# Minibinder variants against a Streptomyces L7/L12 domain protein

The target is a ribosomal protein L7/L12 C-terminal domain-containing protein from Streptomyces.

Target sequence: MSGSKQQIALVTPVAAEVQQEAHAFVADGREAKAVKCLRKATGLGLPEAQAALQLLRSGKALPVDYPQALENLEALDSDLMGELASLLAEGHSVKAVKVLRERMDLSLTSGYRLVKQLEDREAS

Starting binder sequence: VNHEHLSRRELKRRLYRAVLRRLAADGQAERMSDAEKRAMFLDLFRAFEREGISRNDQAAFFA

A model of the two together, with the target as the first chain:
Amino acid sequence: MSGSKQQIALVTPVAAEVQQEAHAFVADGREAKAVKCLRKATGLGLPEAQAALQLLRSGKALPVDYPQALENLEALDSDLMGELASLLAEGHSVKAVKVLRERMDLSLTSGYRLVKQLEDREAS
Amino acid sequence: VNHEHLSRRELKRRLYRAVLRRLAADGQAERMSDAEKRAMFLDLFRAFEREGISRNDQAAFFA
Repeated sequence: MSGSKQQIALVTPVAAEVQQEAHAFVADGREAKAVKCLRKATGLGLPEAQAALQLLRSGKALPVDYPQALENLEALDSDLMGELASLLAEGHSVKAVKVLRERMDLSLTSGYRLVKQLEDREAS
Repeated sequence: VNHEHLSRRELKRRLYRAVLRRLAADGQAERMSDAEKRAMFLDLFRAFEREGISRNDQAAFFA
């Protein structure tokens, strides 16, 4: 599975209950159902949801909310995080969303919500 | 060119439709309530105004 698909999965929140449900489907031998469950909860495409399931099967937790997704983004690419923080400090939130979406190949919703989470963190 | 002469209300309406089209293309339309979609749209519209984003750059944002 491409590293970029796993990166998208690591910055896409999945409620703890949904992660538990996906684990239960895998334990029951229903991998396709687990992927479907993850897709419904996230809006991810099939490749990204398959990467998310493989992360769970390897023992790695997915983020449960946007604060955790943002922590994962910082761990994945601290230089990008610094660029986003700099853009936000300059009042360029729209550009920050565009940069994040282009660099990480994220949906509008994912890119927007991650930048909003960073903006809120920086404001506190 | 017609974009450059639109009223503020018409510009808001077109931006809202662009948001809805992008959300549908991203597989998000059925996962978001109408209220959530409007809140995201209003936040983006306010950011575009506050940050002085040109209409051309607004269109590029959704490309």

All structures are predicted, and each outcome comes from comparing computed interface scores, not from measurement.

## Variant 1: L11N and E51N

With L11N and E51N, the binder is predicted to bind more tightly. Position 11, in helix 1, has no stable target contact either way. In helix 2, Glu51 lies against the target's Gly91, His92 and Ser93 and hydrogen-bonds to Ser93 and Val94, whereas the shorter Asn51 only bonds to the Gly91 backbone. Binder Phe61 also loses a backbone hydrogen bond to target Arg101. These thinner contacts do not explain the gain. This variant becomes the parent sequence.

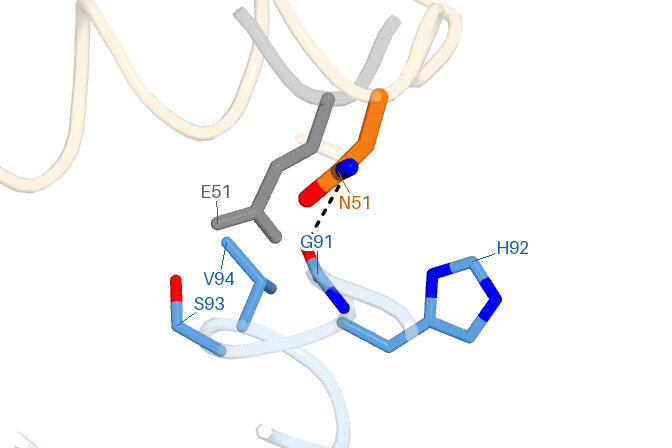
E51N beside target Gly91, His92, Ser93 and Val94, with the old side chain gray, the new one orange and target residues blue. These views use one predicted model apiece and draw its polar contacts as dashes; the text goes by what most predictions agree on, which may be fewer bonds.

## Variant 2: A39E and D57A

The A39E and D57A pair is superior by the score. Position 39, in helix 2, only grazes target Tyr112 as either residue, and position 57, in helix 3, makes no lasting contact. The contacts offer no reason for the improvement. Both mutations enter the parent sequence.

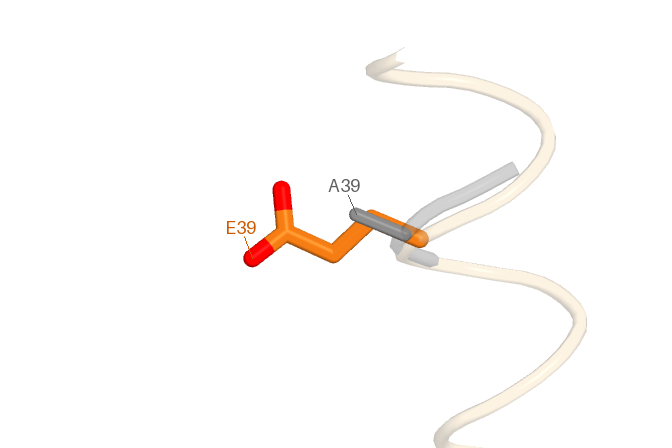
A39E, with no target residue near enough to draw.

## Variant 3: M32S and F62Y

Combining M32S with F62Y gives what is expected to be a much weaker binder. Ser32, in a loop, loses methionine's faint touch on target Thr109 and Arg113, while binder Gln28 and Arg31 each lose a hydrogen bond to the target backbone. Tyr62, in helix 3, still meets target Leu108, but its added hydroxyl may suit that nonpolar spot poorly. The parent sequence stays.

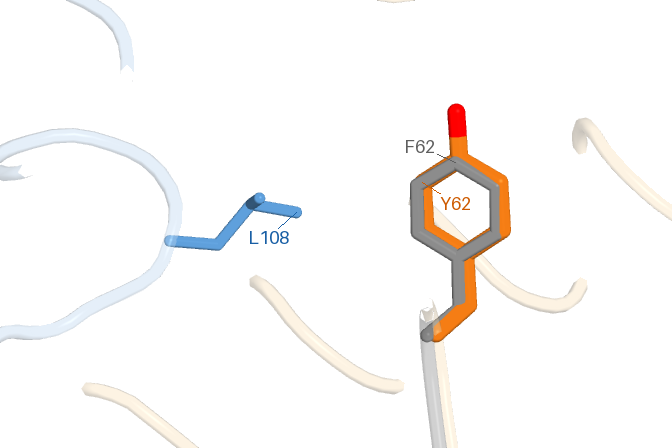
F62Y next to target Leu108.

## Variant 4: G27N and E39I

G27N with E39I is far inferior by the score. Ile39 skims target Tyr112 just as glutamate does. Loop residue Asn27 presses against target Gly43, which Gly27 only brushes, and its neighbors change partners. Binder Asp26 leaves target Ser107 and the Leu108 backbone for Thr109, and binder Gln28 trades its hydrogen bond with Thr42 for one with Ser107. A side chain at 27 may push the loop out of place. Neither mutation is kept.

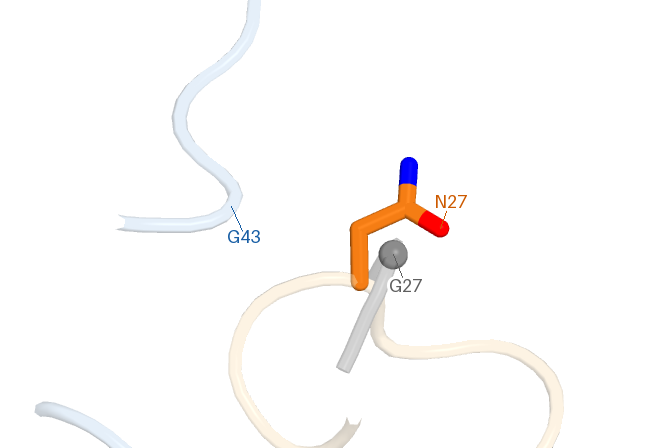
G27N next to target Gly43.

## Variant 5: M40S and F48V

The variant carrying M40S and F48V is predicted to bind far more weakly. No reliable complex emerges, so its contacts cannot be read. In the parent sequence, these helix 2 residues cover nonpolar target surface: Met40 on Leu108 and Tyr112, and Phe48 on Val94. Shrinking both probably removes too much hydrophobic contact, and the variant is dropped.

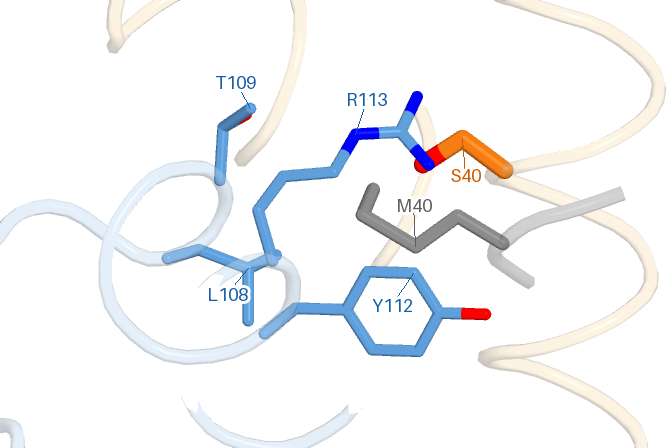
M40S laid onto the parent sequence's pose, near target Leu108, Thr109, Tyr112 and Arg113.

## Variant 6: R22H and A47P

R22H and A47P together are expected to make a much weaker binder. Again, the model cannot place the binder with confidence. Arg22, in helix 1, normally rests on target Leu108, despite the nearby positive charge of Arg101. Ala47 lies at the edge of target Ser93 and Val94, and a proline there could disrupt helix 2. Either mutation could be responsible, and both are discarded.

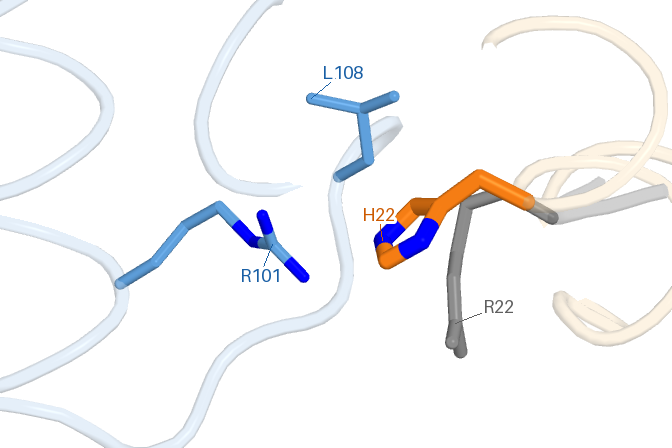
R22H near target Arg101 and Leu108.

## Variant 7: R31L and M32S

R31L plus M32S leaves the score about level. Loop residue Arg31 hydrogen-bonds to the backbone of target Lys40, Ala41 and Thr42, while Leu31 simply leans on Thr42. Ser32 has no stable contact, and binder Gln28 slips off target Thr109. The arginine's hydrogen bonds thus look dispensable. M32S is tolerated here, which points toward F62Y as the problem in variant 3. The parent sequence is retained.

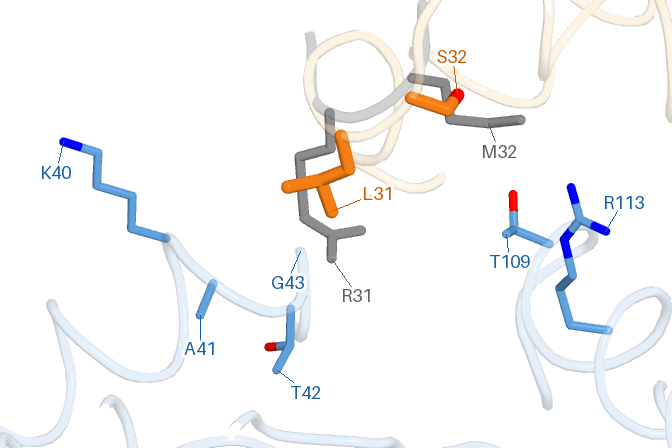
R31L and M32S with target Lys40, Ala41, Thr42, Gly43, Thr109 and Arg113.

## Variant 8: L23M and G27A

Predicted binding is much weaker with L23M and G27A. Position 23, in helix 1, remains marginal to target Thr109. Ala27 sits against target Gly43, and binder Asp26 again abandons Ser107 and Leu108 for Thr109. Binder Arg22 also loses Leu108. The resemblance to variant 4 suggests that even a methyl group at 27 displaces the loop. The variant is set aside.

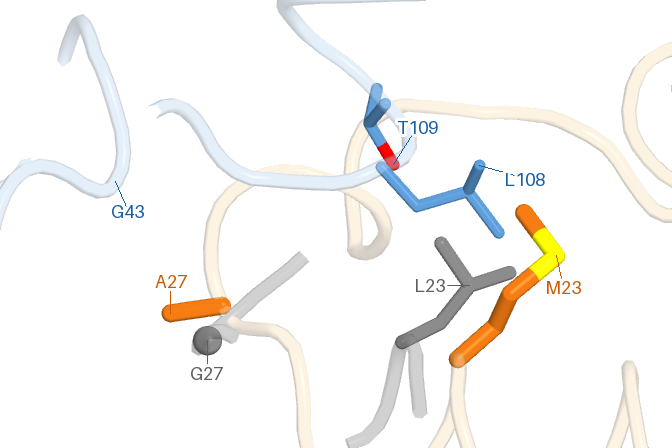
G27A and L23M near target Gly43, Leu108 and Thr109.

## Variant 9: M32A and N51R

By the score, M32A with N51R is inferior. Ala32 loses touch with the target, as does binder Gln28 with Thr109. Arg51 replaces asparagine's hydrogen bond to the target Gly91 backbone with one to His92, while still lying against Gly91. Since similar losses around position 32 are tolerated in variant 7, the long, positive arginine is the likelier cause. The parent sequence is unchanged.

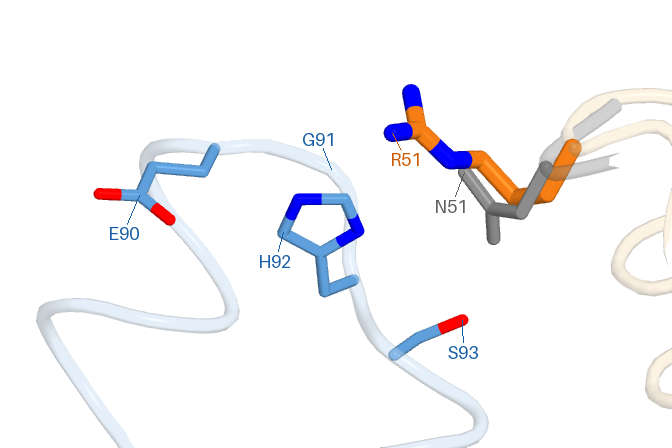
N51R beside target Glu90, Gly91, His92 and Ser93.

## Variant 10: V19F and N51E

Introducing V19F and N51E yields what is expected to be a stronger binder. In helix 1, Val19 makes no stable contact, but the larger Phe19 reaches target Leu108. Glu51 recovers its original contacts, including hydrogen bonds to the backbone of target Ser93 and Val94. A carboxylate suits this site, where backbone amides are exposed at the start of a helix. Binder Phe61 loses contact with target Lys98. Because removing Glu51 also accompanies a gain in variant 1, Phe19 may matter more, though it is not tested alone. This is the new parent sequence.

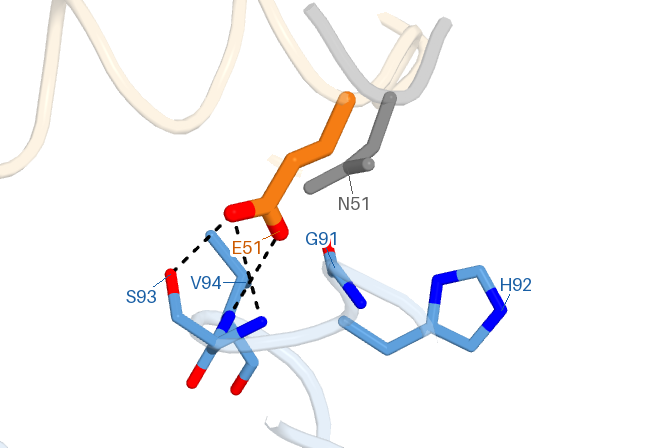
N51E beside target Gly91, His92, Ser93 and Val94.

## Variant 11: N11L and A57D

Reverting two positions with N11L and A57D makes no appreciable difference to predicted binding. Neither engages the target before or after, so the earlier gains may owe little to them. The parent sequence keeps Asn11 and Ala57.

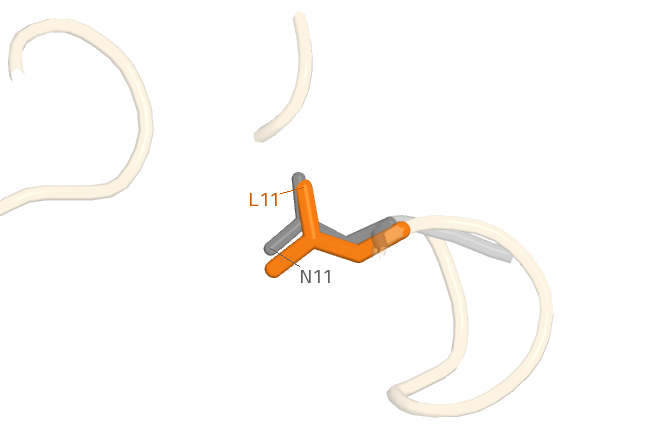
N11L, with no target residue within drawing range.

## Variant 12: Q28N and R50K

Q28N and R50K score much like the parent sequence. The shorter Asn28 gives up glutamine's hydrogen bond to target Thr42 and its firm contact with Thr109, while binder Arg31 gains contact with Gly43. Lys50, in helix 2, loses arginine's slight touch on target Ser93. These contacts seem to count for little, and the mutations are not adopted.

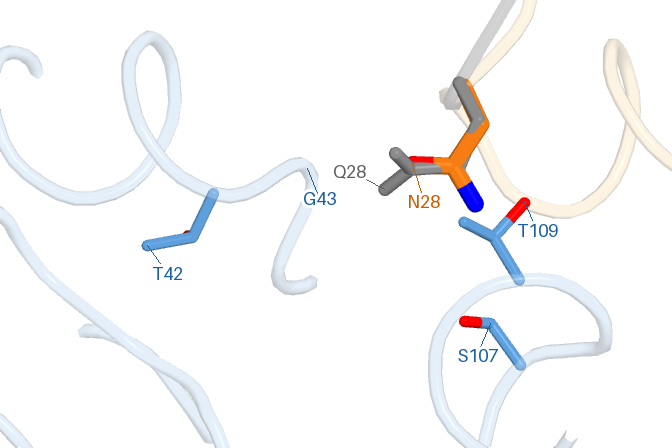
Q28N among target Thr42, Gly43, Ser107 and Thr109.

## Variant 13: F19Y and L44I

The binder with F19Y and L44I is expected to bind about equally well. Tyr19 keeps a ring on target Leu108, Ile44 in helix 2 keeps leucine's contact with Tyr112, and binder Met40 additionally reaches Thr109. Both sites appear to accept similar side chains. The parent sequence stands.

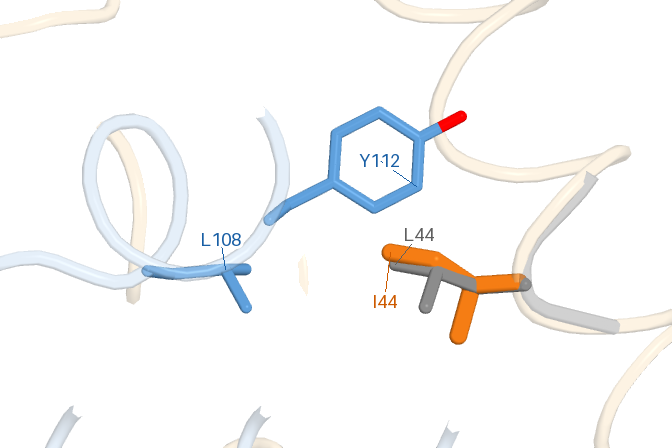
L44I near target Leu108 and Tyr112.

## Variant 14: M32R and E51R

M32R paired with E51R is predicted to bind much more weakly. Arg32 brings a positive charge close to target Arg113, where methionine is neutral. Arg51 replaces glutamate's whole network with a hydrogen bond to target His92. Repulsion and lost hydrogen bonds may both contribute, and the variant is rejected.

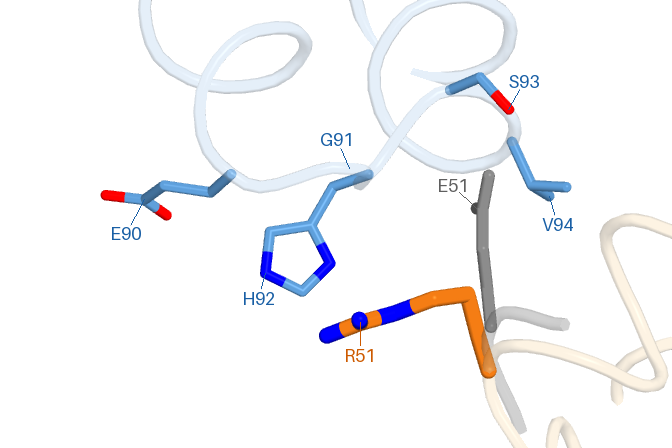
E51R beside target Glu90, Gly91, His92, Ser93 and Val94.

## Variant 15: M40A and F61M

M40A with F61M proves inferior by the score. Ala40 loses methionine's contact with target Leu108 and hardly reaches Tyr112. Met61, in helix 3, preserves phenylalanine's contacts with target Val94, Val97 and Leu108 and adds a backbone hydrogen bond to Arg101. Binder Glu51 loses contact with target Gly91. As in variant 5, shrinking residue 40 is a plausible cause. Neither mutation carries forward.

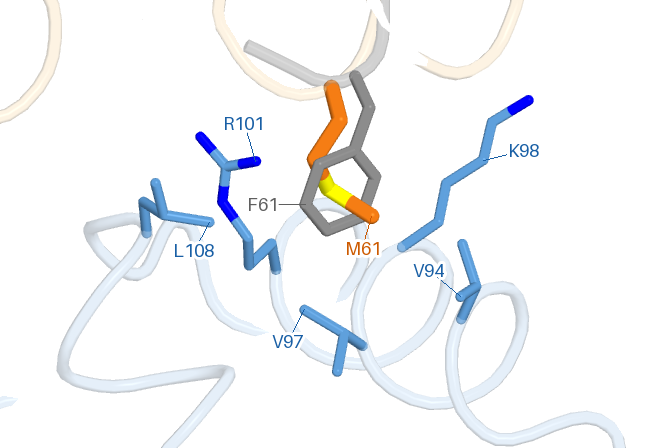
F61M among target Val94, Val97, Lys98, Arg101 and Leu108.

## Variant 16: Q28G and E39A

With Q28G and E39A, predicted binding is essentially unchanged. Gly28 loses the contacts with target Thr42 and Thr109 and only brushes Gly43, again suggesting that Gln28 is optional. Position 39 makes no stable contact as either residue, leaving the gain in variant 2 unexplained. The parent sequence remains.

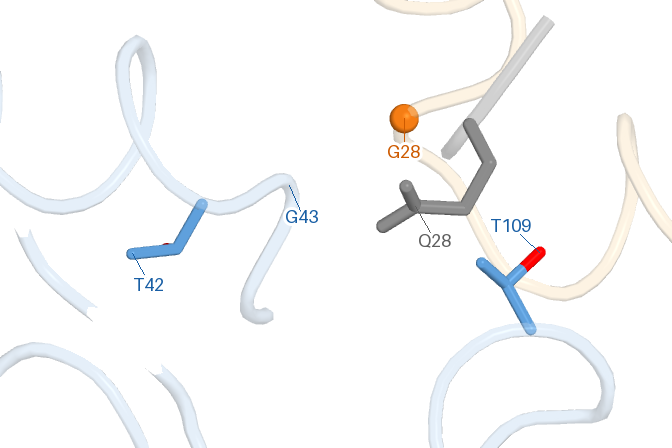
Q28G near target Thr42, Gly43 and Thr109.

## The final design and what the target favors

Variant 10 is the best overall, carrying L11N, V19F, A39E and D57A, with Glu51 restored. It has a confidently modelled interface and is predicted to bind far more tightly than the starting binder.

Final binder sequence: VNHEHLSRRENKRRLYRAFLRRLAADGQAERMSDAEKREMFLDLFRAFEREGISRNAQAAFFA

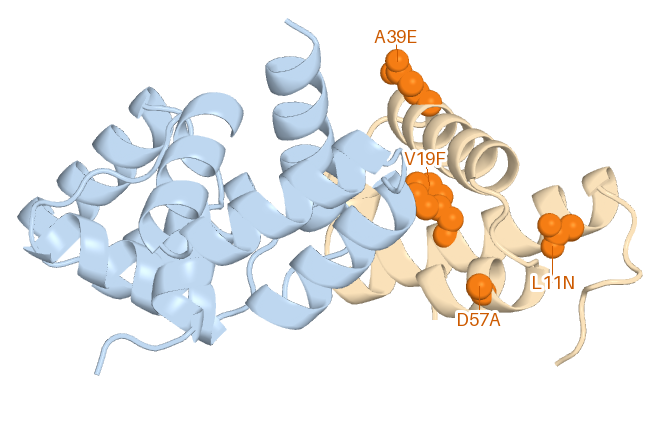
The final complex, with the target pale blue, the binder pale orange and side chains that differ from the start as orange spheres.

The predictions favor broad nonpolar coverage of target Val94, Val97, Leu108 and Tyr112. The binder supplies it through an aromatic ring at 19, Met40, leucine or isoleucine at 44, Phe48, Ile53, Phe61 and Phe62, with Arg22 also resting on Leu108. Around this patch, binder Asp26 bonds to the target Leu108 backbone and Glu51 to Ser93 and Val94, although Asn51 also scores well. Binder Asp43, never varied, pairs with target Tyr112 and Lys116. Binder positions 11, 28, 31 and 57 appear permissive.

Because every variant pairs two mutations, the warnings are inferences. The predictions favor keeping glycine at binder position 27 and avoiding small residues at 40 and 48, arginine at 32 or 51, tyrosine at 62, and histidine at 22 together with proline in helix 2.